# Side-chain replacements in a minibinder against a DUF4160 protein

The target was a DUF4160 domain-containing protein from Sphingomonadaceae. Its site comprised a loop stretch and the adjoining helical surface, faced by helices 2 and 3 of an 86-residue minibinder.

Target sequence: MVTMFRGPRWKIAVYGRDHGVPHFHIEGPDFRCSVAIATFELIVGTVPTAVLKDALEWAGPNQALLMQTWQELNG

Starting binder sequence: SKVARLRRELRRLVRQSKRRGVSVRDIRRFMKLMRRASRRNKARLKKQMGLGEEEAEEVALFLMVMAFKAFLASQLARLAARAQNQ

Co-folded model of the target and the binder:
Amino acid sequence: MVTMFRGPRWKIAVYGRDHGVPHFHIEGPDFRCSVAIATFELIVGTVPTAVLKDALEWAGPNQALLMQTWQELNG
Amino acid sequence: SKVARLRRELRRLVRQSKRRGVSVRDIRRFMKLMRRASRRNKARLKKQMGLGEEEAEEVALFLMVMAFKAFLASQLARLAARAQNQ
Repeated sequence: MVTMFRGPRWKIAVYGRDHGVPHFHIEGPDFRCSVAIATFELIVGTVPTAVLKDALEWAGPNQALLMQTWQELNG
Repeated sequence: SKVARLRRELRRLVRQSKRRGVSVRDIRRFMKLMRRASRRNKARLKKQMGLGEEEAEEVALFLMVMAFKAFLASQLARLAARAQNQ
């Protein structure tokens, strides 16, 4: 597991030994979701919309880093 | 409205991509993928999180704009790399 970004009460993480399309997680105290790296499609789980938007403000410019980390951990 | 602003931004990004030399075929293919993803996102936002149609559309469009920006950056890097290999 690599923590890519830390928000106020949430984080963006990429996990190894994982399945499916390349994705990252947004995790907080009472929510967890996965988001496709290529399309930013919400795959499973829930997330407050304000957190999702803030997470994507970082994830958008850093899509290549997210994909690289996924490939390093799961490739 | 927020939806209207996001639609205008997406249109600007598409026009910018064409002016910068990104192929129309690649833009169309990416946009087809993104419209499918956006429809799924909107449905989940409405069903699981109780958002109304307009807010769900806004969030789905926000994600599409962010994905298009990443697509554009990737395409410009490819074009620059090809120019360096001349």

Nothing was tested at the bench, and all structures and effects on binding were computational predictions. Each trial was compared with the parent sequence, meaning the best design up to that point, and only replacements that ranked higher were carried forward.

## The rim of the site

Trial 1 made Ala70Thr in binder helix 3, where alanine rested against target Gln63. The variant ranked lower. Threonine kept that contact and added a hydrogen bond to the backbone of target Gly60, which perhaps did not repay the cost of fitting a β-branched side chain into the helix here.

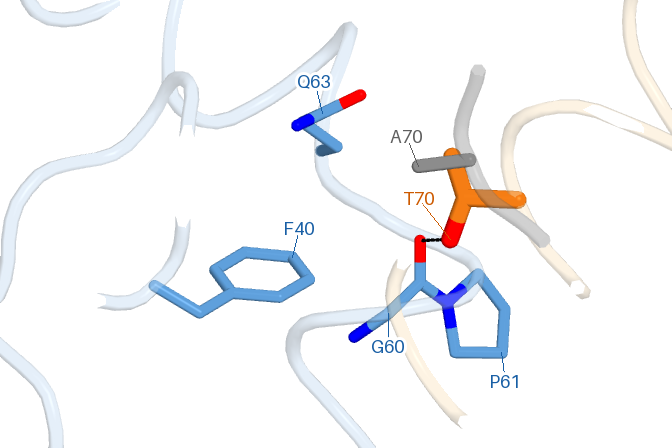
Ala70Thr near target Gly60 and Gln63, with the old side chain in gray, the new one in orange and target residues in blue. These views use one predicted model apiece and draw its polar contacts as dashes; the text goes by what most predictions agree on, which may be fewer bonds.

In trial 2, Arg40Glu reversed the charge of a helix 2 residue that formed a salt bridge with target Glu41. The ranking was essentially unchanged. The bridge gave way to two neighbouring negative charges, so the pairing probably contributed little, as is common where water screens charges.

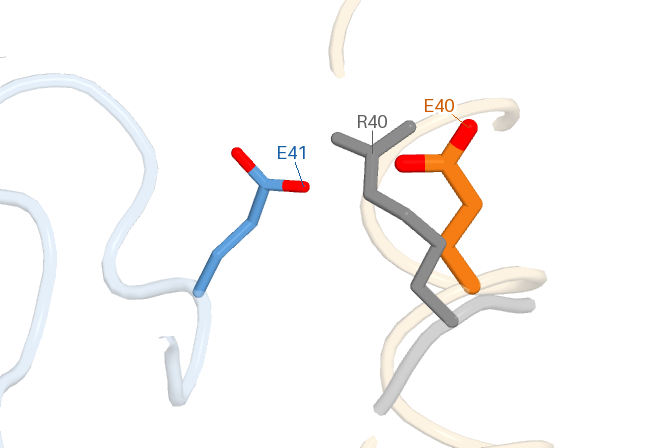
Arg40Glu beside target Glu41.

Trial 3 returned to the alanine facing target Gln63 with Ala70Leu. This design ranked far lower, and the complex could not be predicted reliably. Since leucine is a good helix former, limited room was the simplest inference covering both it and threonine.

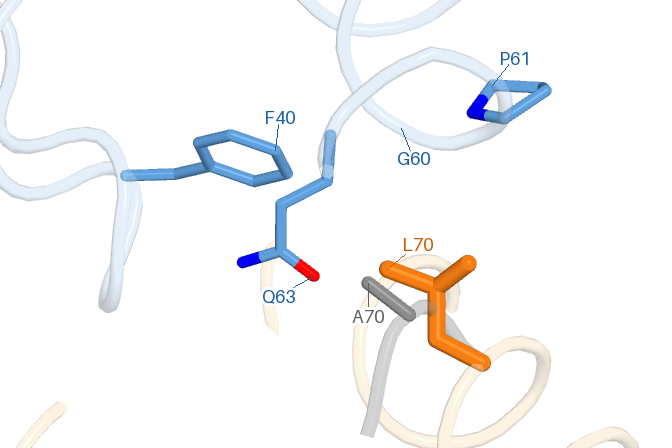
Ala70Leu with target Phe40, Gly60, Pro61 and Gln63.

## The target helix and the neighbouring loop

Phe62Leu, in trial 4, replaced a helix 3 ring that lay against target Lys53 and Glu57. It underperformed in silico by a wide margin. Leucine retained only Lys53. Binder Met66 gained a contact with target Gly60, but binder Val59 and Leu63 lost theirs with target Thr49 and Leu52, respectively. The broad ring may have seated the helix by covering the nonpolar stems of the charged target side chains.

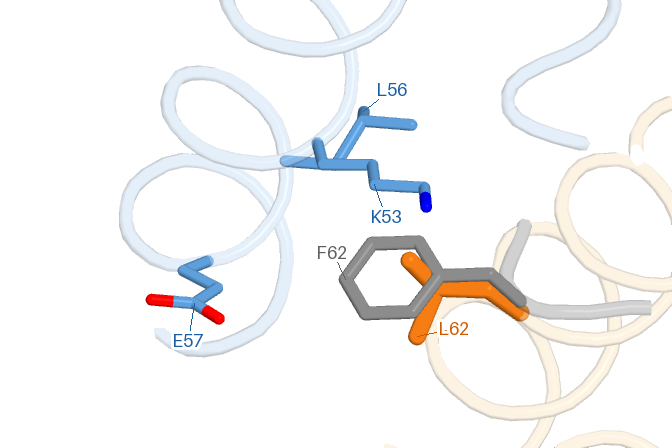
Phe62Leu opposite target Lys53, Leu56 and Glu57.

Trial 5 introduced Asn41Trp in helix 2, where asparagine touched target Glu41 and hydrogen-bonded to the backbone of target Leu42. A far lower ranking followed. No dependable binding geometry emerged, plausibly because the bulky indole could not reproduce a small amide's close approach to the loop backbone.

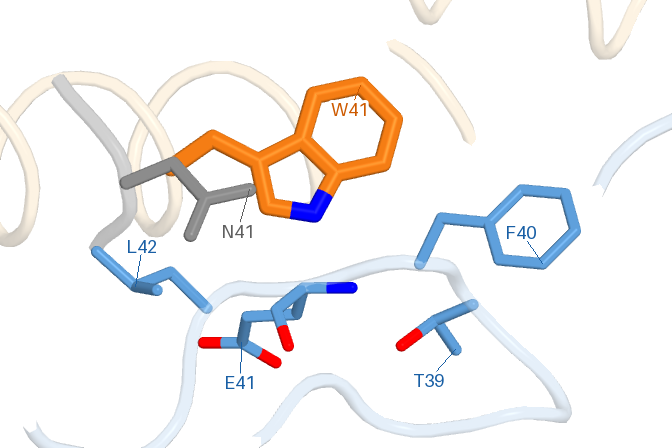
Asn41Trp alongside target Thr39, Phe40, Glu41 and Leu42.

In trial 6, Leu63Phe enlarged a helix 3 residue nestled against target Leu52 and Leu56. It ranked far below the parent sequence. The ring kept both contacts and reached target Phe40, while binder Val59 lost target Thr49. Extra bulk in this hydrophobic patch may have shifted the adjacent helical turn.

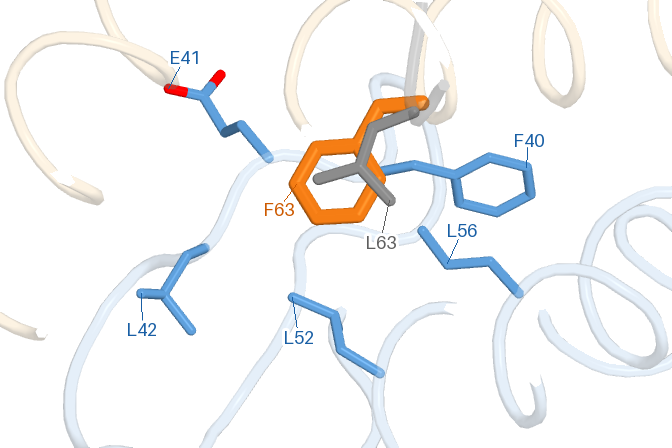
Leu63Phe among target Phe40, Leu52 and Leu56.

Trial 7 tested Glu55Leu at a helix 3 position that only grazed target Thr49. Variant and parent sequence ranked about level. Leucine made no persistent target contact, suggesting that its hydrophobic surface was too peripheral to help.

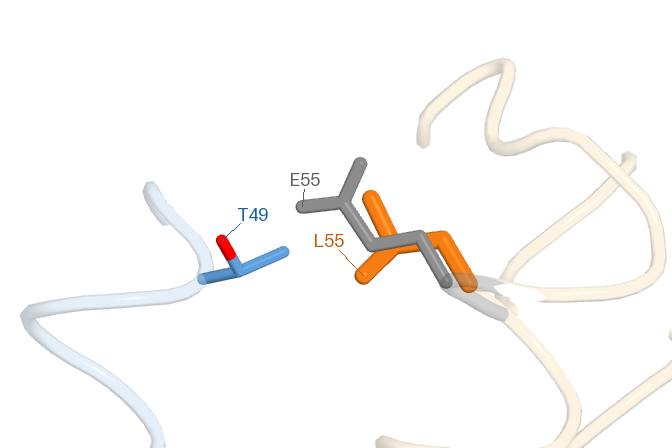
Glu55Leu near target Thr49.

Leu45Asn, in trial 8, altered a helix 2 residue that had no consistent contact with the target. The design underperformed severely in silico. Its placement on the target was uncertain, and the contacts did not explain the loss. Leucine may have supported the binder's own fold, a role poorly suited to polar asparagine with its low helix propensity.

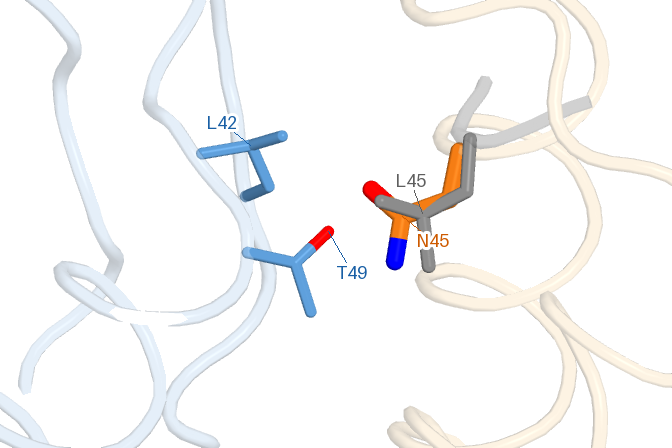
Leu45Asn with target Leu42 and Thr49.

In trial 9, Leu63Lys placed a charge where leucine had met target Leu52 and Leu56. The variant ranked far lower. Yet lysine kept both contacts, touched target Phe40 and hydrogen-bonded to its backbone, while binder Phe62 and Met66 gained target Leu56 and Glu57, respectively. The cost of burying a charge probably outweighed these additions. Together with Leu63Phe, this suggested a patch selective for both shape and nonpolar character.

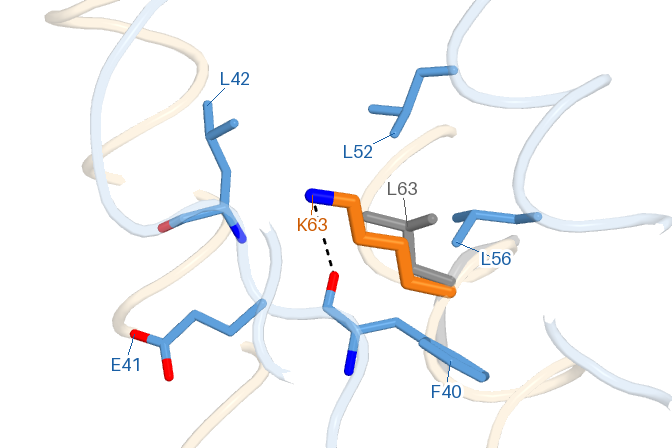
Leu63Lys among target Phe40, Leu52 and Leu56.

Trial 10, Phe62Asn, exchanged the ring lying on target Lys53 and Glu57 for a small amide. It fell far below the parent sequence. The prediction gave no trustworthy arrangement of the two chains. Both replacements at this position were consistent with a need for a large, flat nonpolar surface.

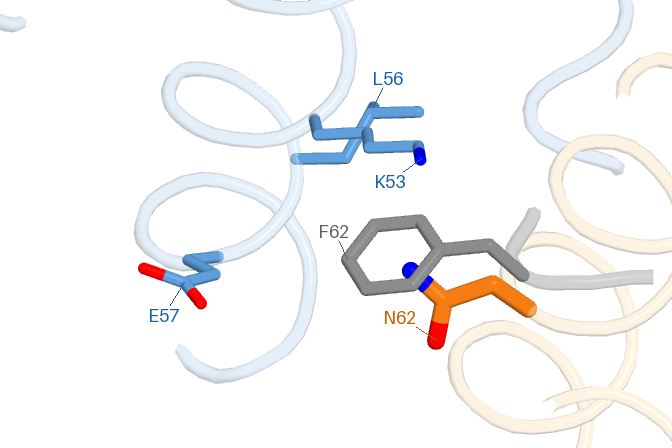
Phe62Asn opposite target Lys53, Leu56 and Glu57.

Trial 11 made Met66Arg in helix 3, where methionine contacted target Phe40 and Leu56. There was no appreciable change in rank. Arginine preserved both contacts, presumably through its aliphatic stem, and formed a salt bridge with target Glu57. The cost of desolvating and ordering the side chain may have offset that bridge.

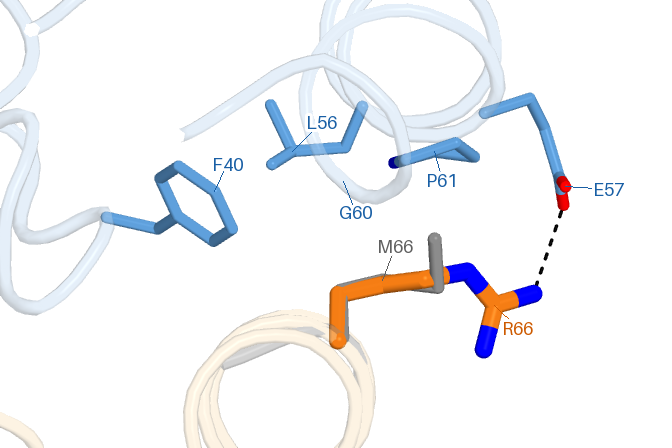
Met66Arg with target Phe40, Leu56 and Glu57.

## Binder helix 2 along the target loop

In trial 12, Met34Leu changed a helix 2 residue resting on target Thr39. The variant outperformed the parent sequence in silico by a large margin and took its place. Leucine still touched Thr39, and on helix 3, binder Phe62 gained a contact with target Leu56. The less flexible leucine may have settled the two helices into a better fit. The added contact alone was an unlikely explanation, since it had also appeared with Leu63Lys.

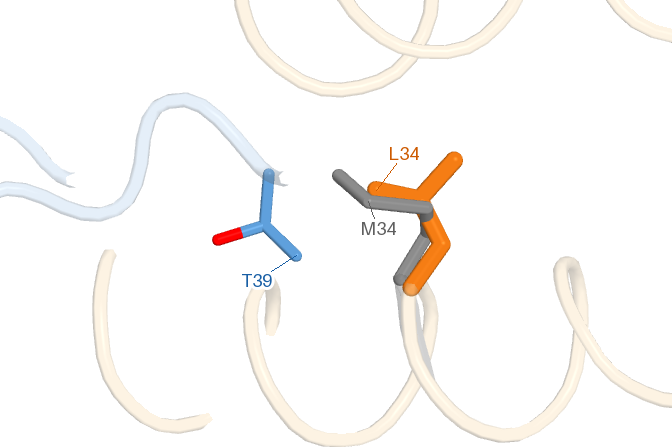
Met34Leu beside target Thr39.

Trial 13 added Met49Gln near the end of helix 2, where methionine lay against target Thr46 and Val47. It ranked higher, making Met34Leu + Met49Gln the parent sequence. Glutamine stayed against Thr46 and hydrogen-bonded to the Val47 backbone. Binder Asn41 also gained a hydrogen bond to the backbone of target Phe40, and binder Leu45 now touched target Leu42. Loops often leave backbone groups unpaired, and satisfying one probably drew the helix closer along this stretch.

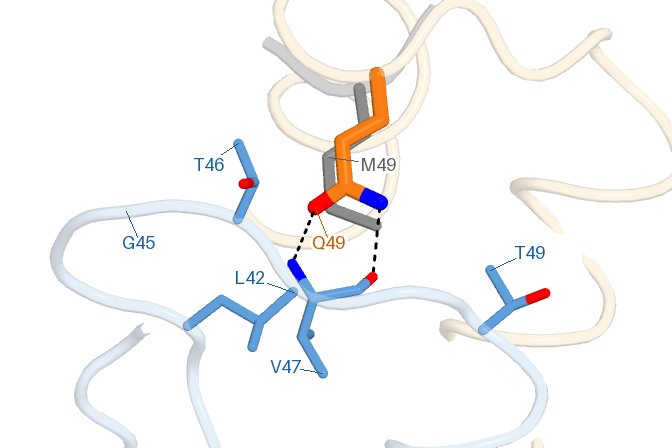
Met49Gln with target Leu42, Thr46 and Val47.

Phe30Leu, in trial 14, trimmed a helix 2 residue in marginal contact with target Ala38. The ranking stayed about the same. Leucine had no lasting target partner, so the ring had probably added little at this edge.

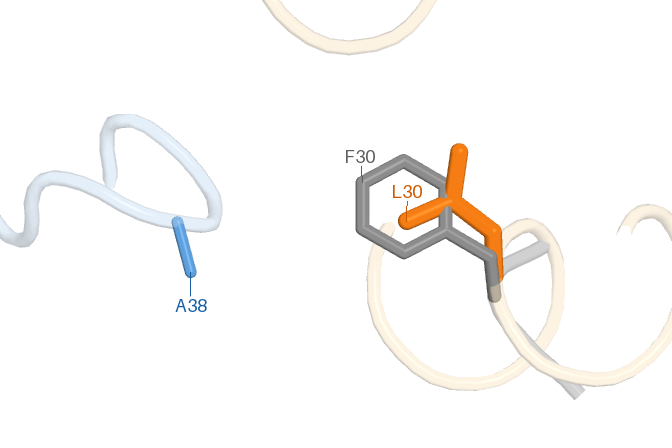
Phe30Leu near target Ala38.

## The edge of the hydrophobic patch

Trial 15, Met66Ser, shortened the binder side chain spanning target Phe40 and Leu56. It ranked on a par with the parent sequence. Serine retained only Phe40, implying that contact with Leu56 was dispensable from this position.

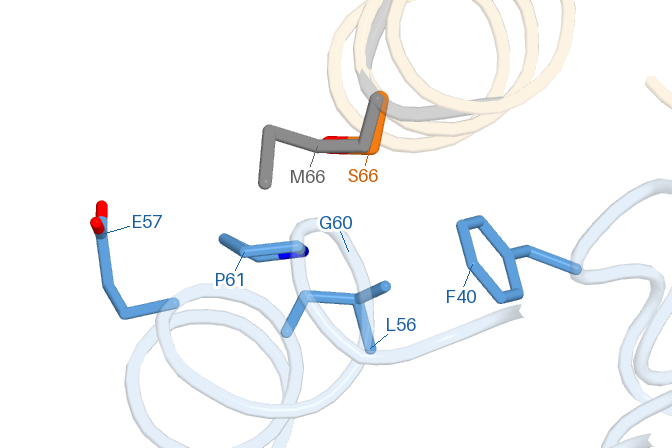
Met66Ser with target Phe40, Leu56 and Glu57.

In trial 16, Met66His put a polar ring in place of the same methionine on target Phe40 and Leu56. Its rank was comparable to that of the parent sequence. Histidine kept both contacts and also touched target Glu57. With arginine, serine and histidine all tolerated, the position appeared to be open enough for varied size and polarity.

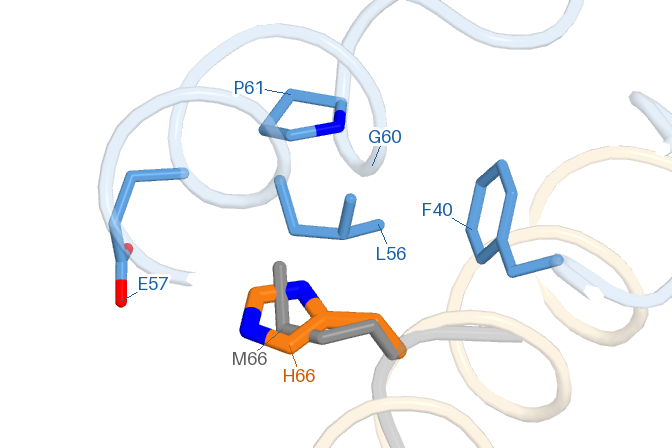
Met66His with target Phe40, Leu56 and Glu57.

## The interface as a whole

The best design carried Met34Leu + Met49Gln. It ranked far higher than the start, and its interface was predicted with confidence.

Final binder sequence: SKVARLRRELRRLVRQSKRRGVSVRDIRRFMKLLRRASRRNKARLKKQQGLGEEEAEEVALFLMVMAFKAFLASQLARLAARAQNQ

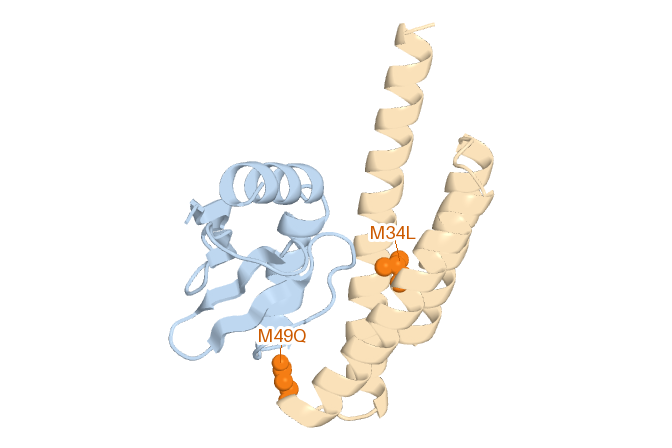
The final complex, with the target in pale blue, the binder in pale orange and the Met34Leu + Met49Gln side chains as orange spheres.

Along the target loop, the predictions favored binder Leu34 against target Thr39, followed by polar side chains able to pair with the backbone. Binder Asn41 bonded to target Phe40 and Leu42, and binder Gln49 to target Val47. Binder Arg44 bonded to target Leu42 and Ile43 but was never varied. On the target helix, the preference was for nonpolar residues of matched size: aromatic binder Phe62 over target Lys53 and Leu56, binder Leu63 in the patch of target Phe40, Leu52 and Leu56, and small binder Ala70 by target Gln63.

Binder positions 30, 40, 55 and 66 tolerated the replacements tried, and neither removing a salt bridge at 40 nor adding one at 66 mattered appreciably. The predictions argued against tryptophan at binder position 41, exchanging leucine for asparagine at 45, losing the ring at 62, added bulk or charge at 63, and larger side chains at 70, even where a replacement created new contacts.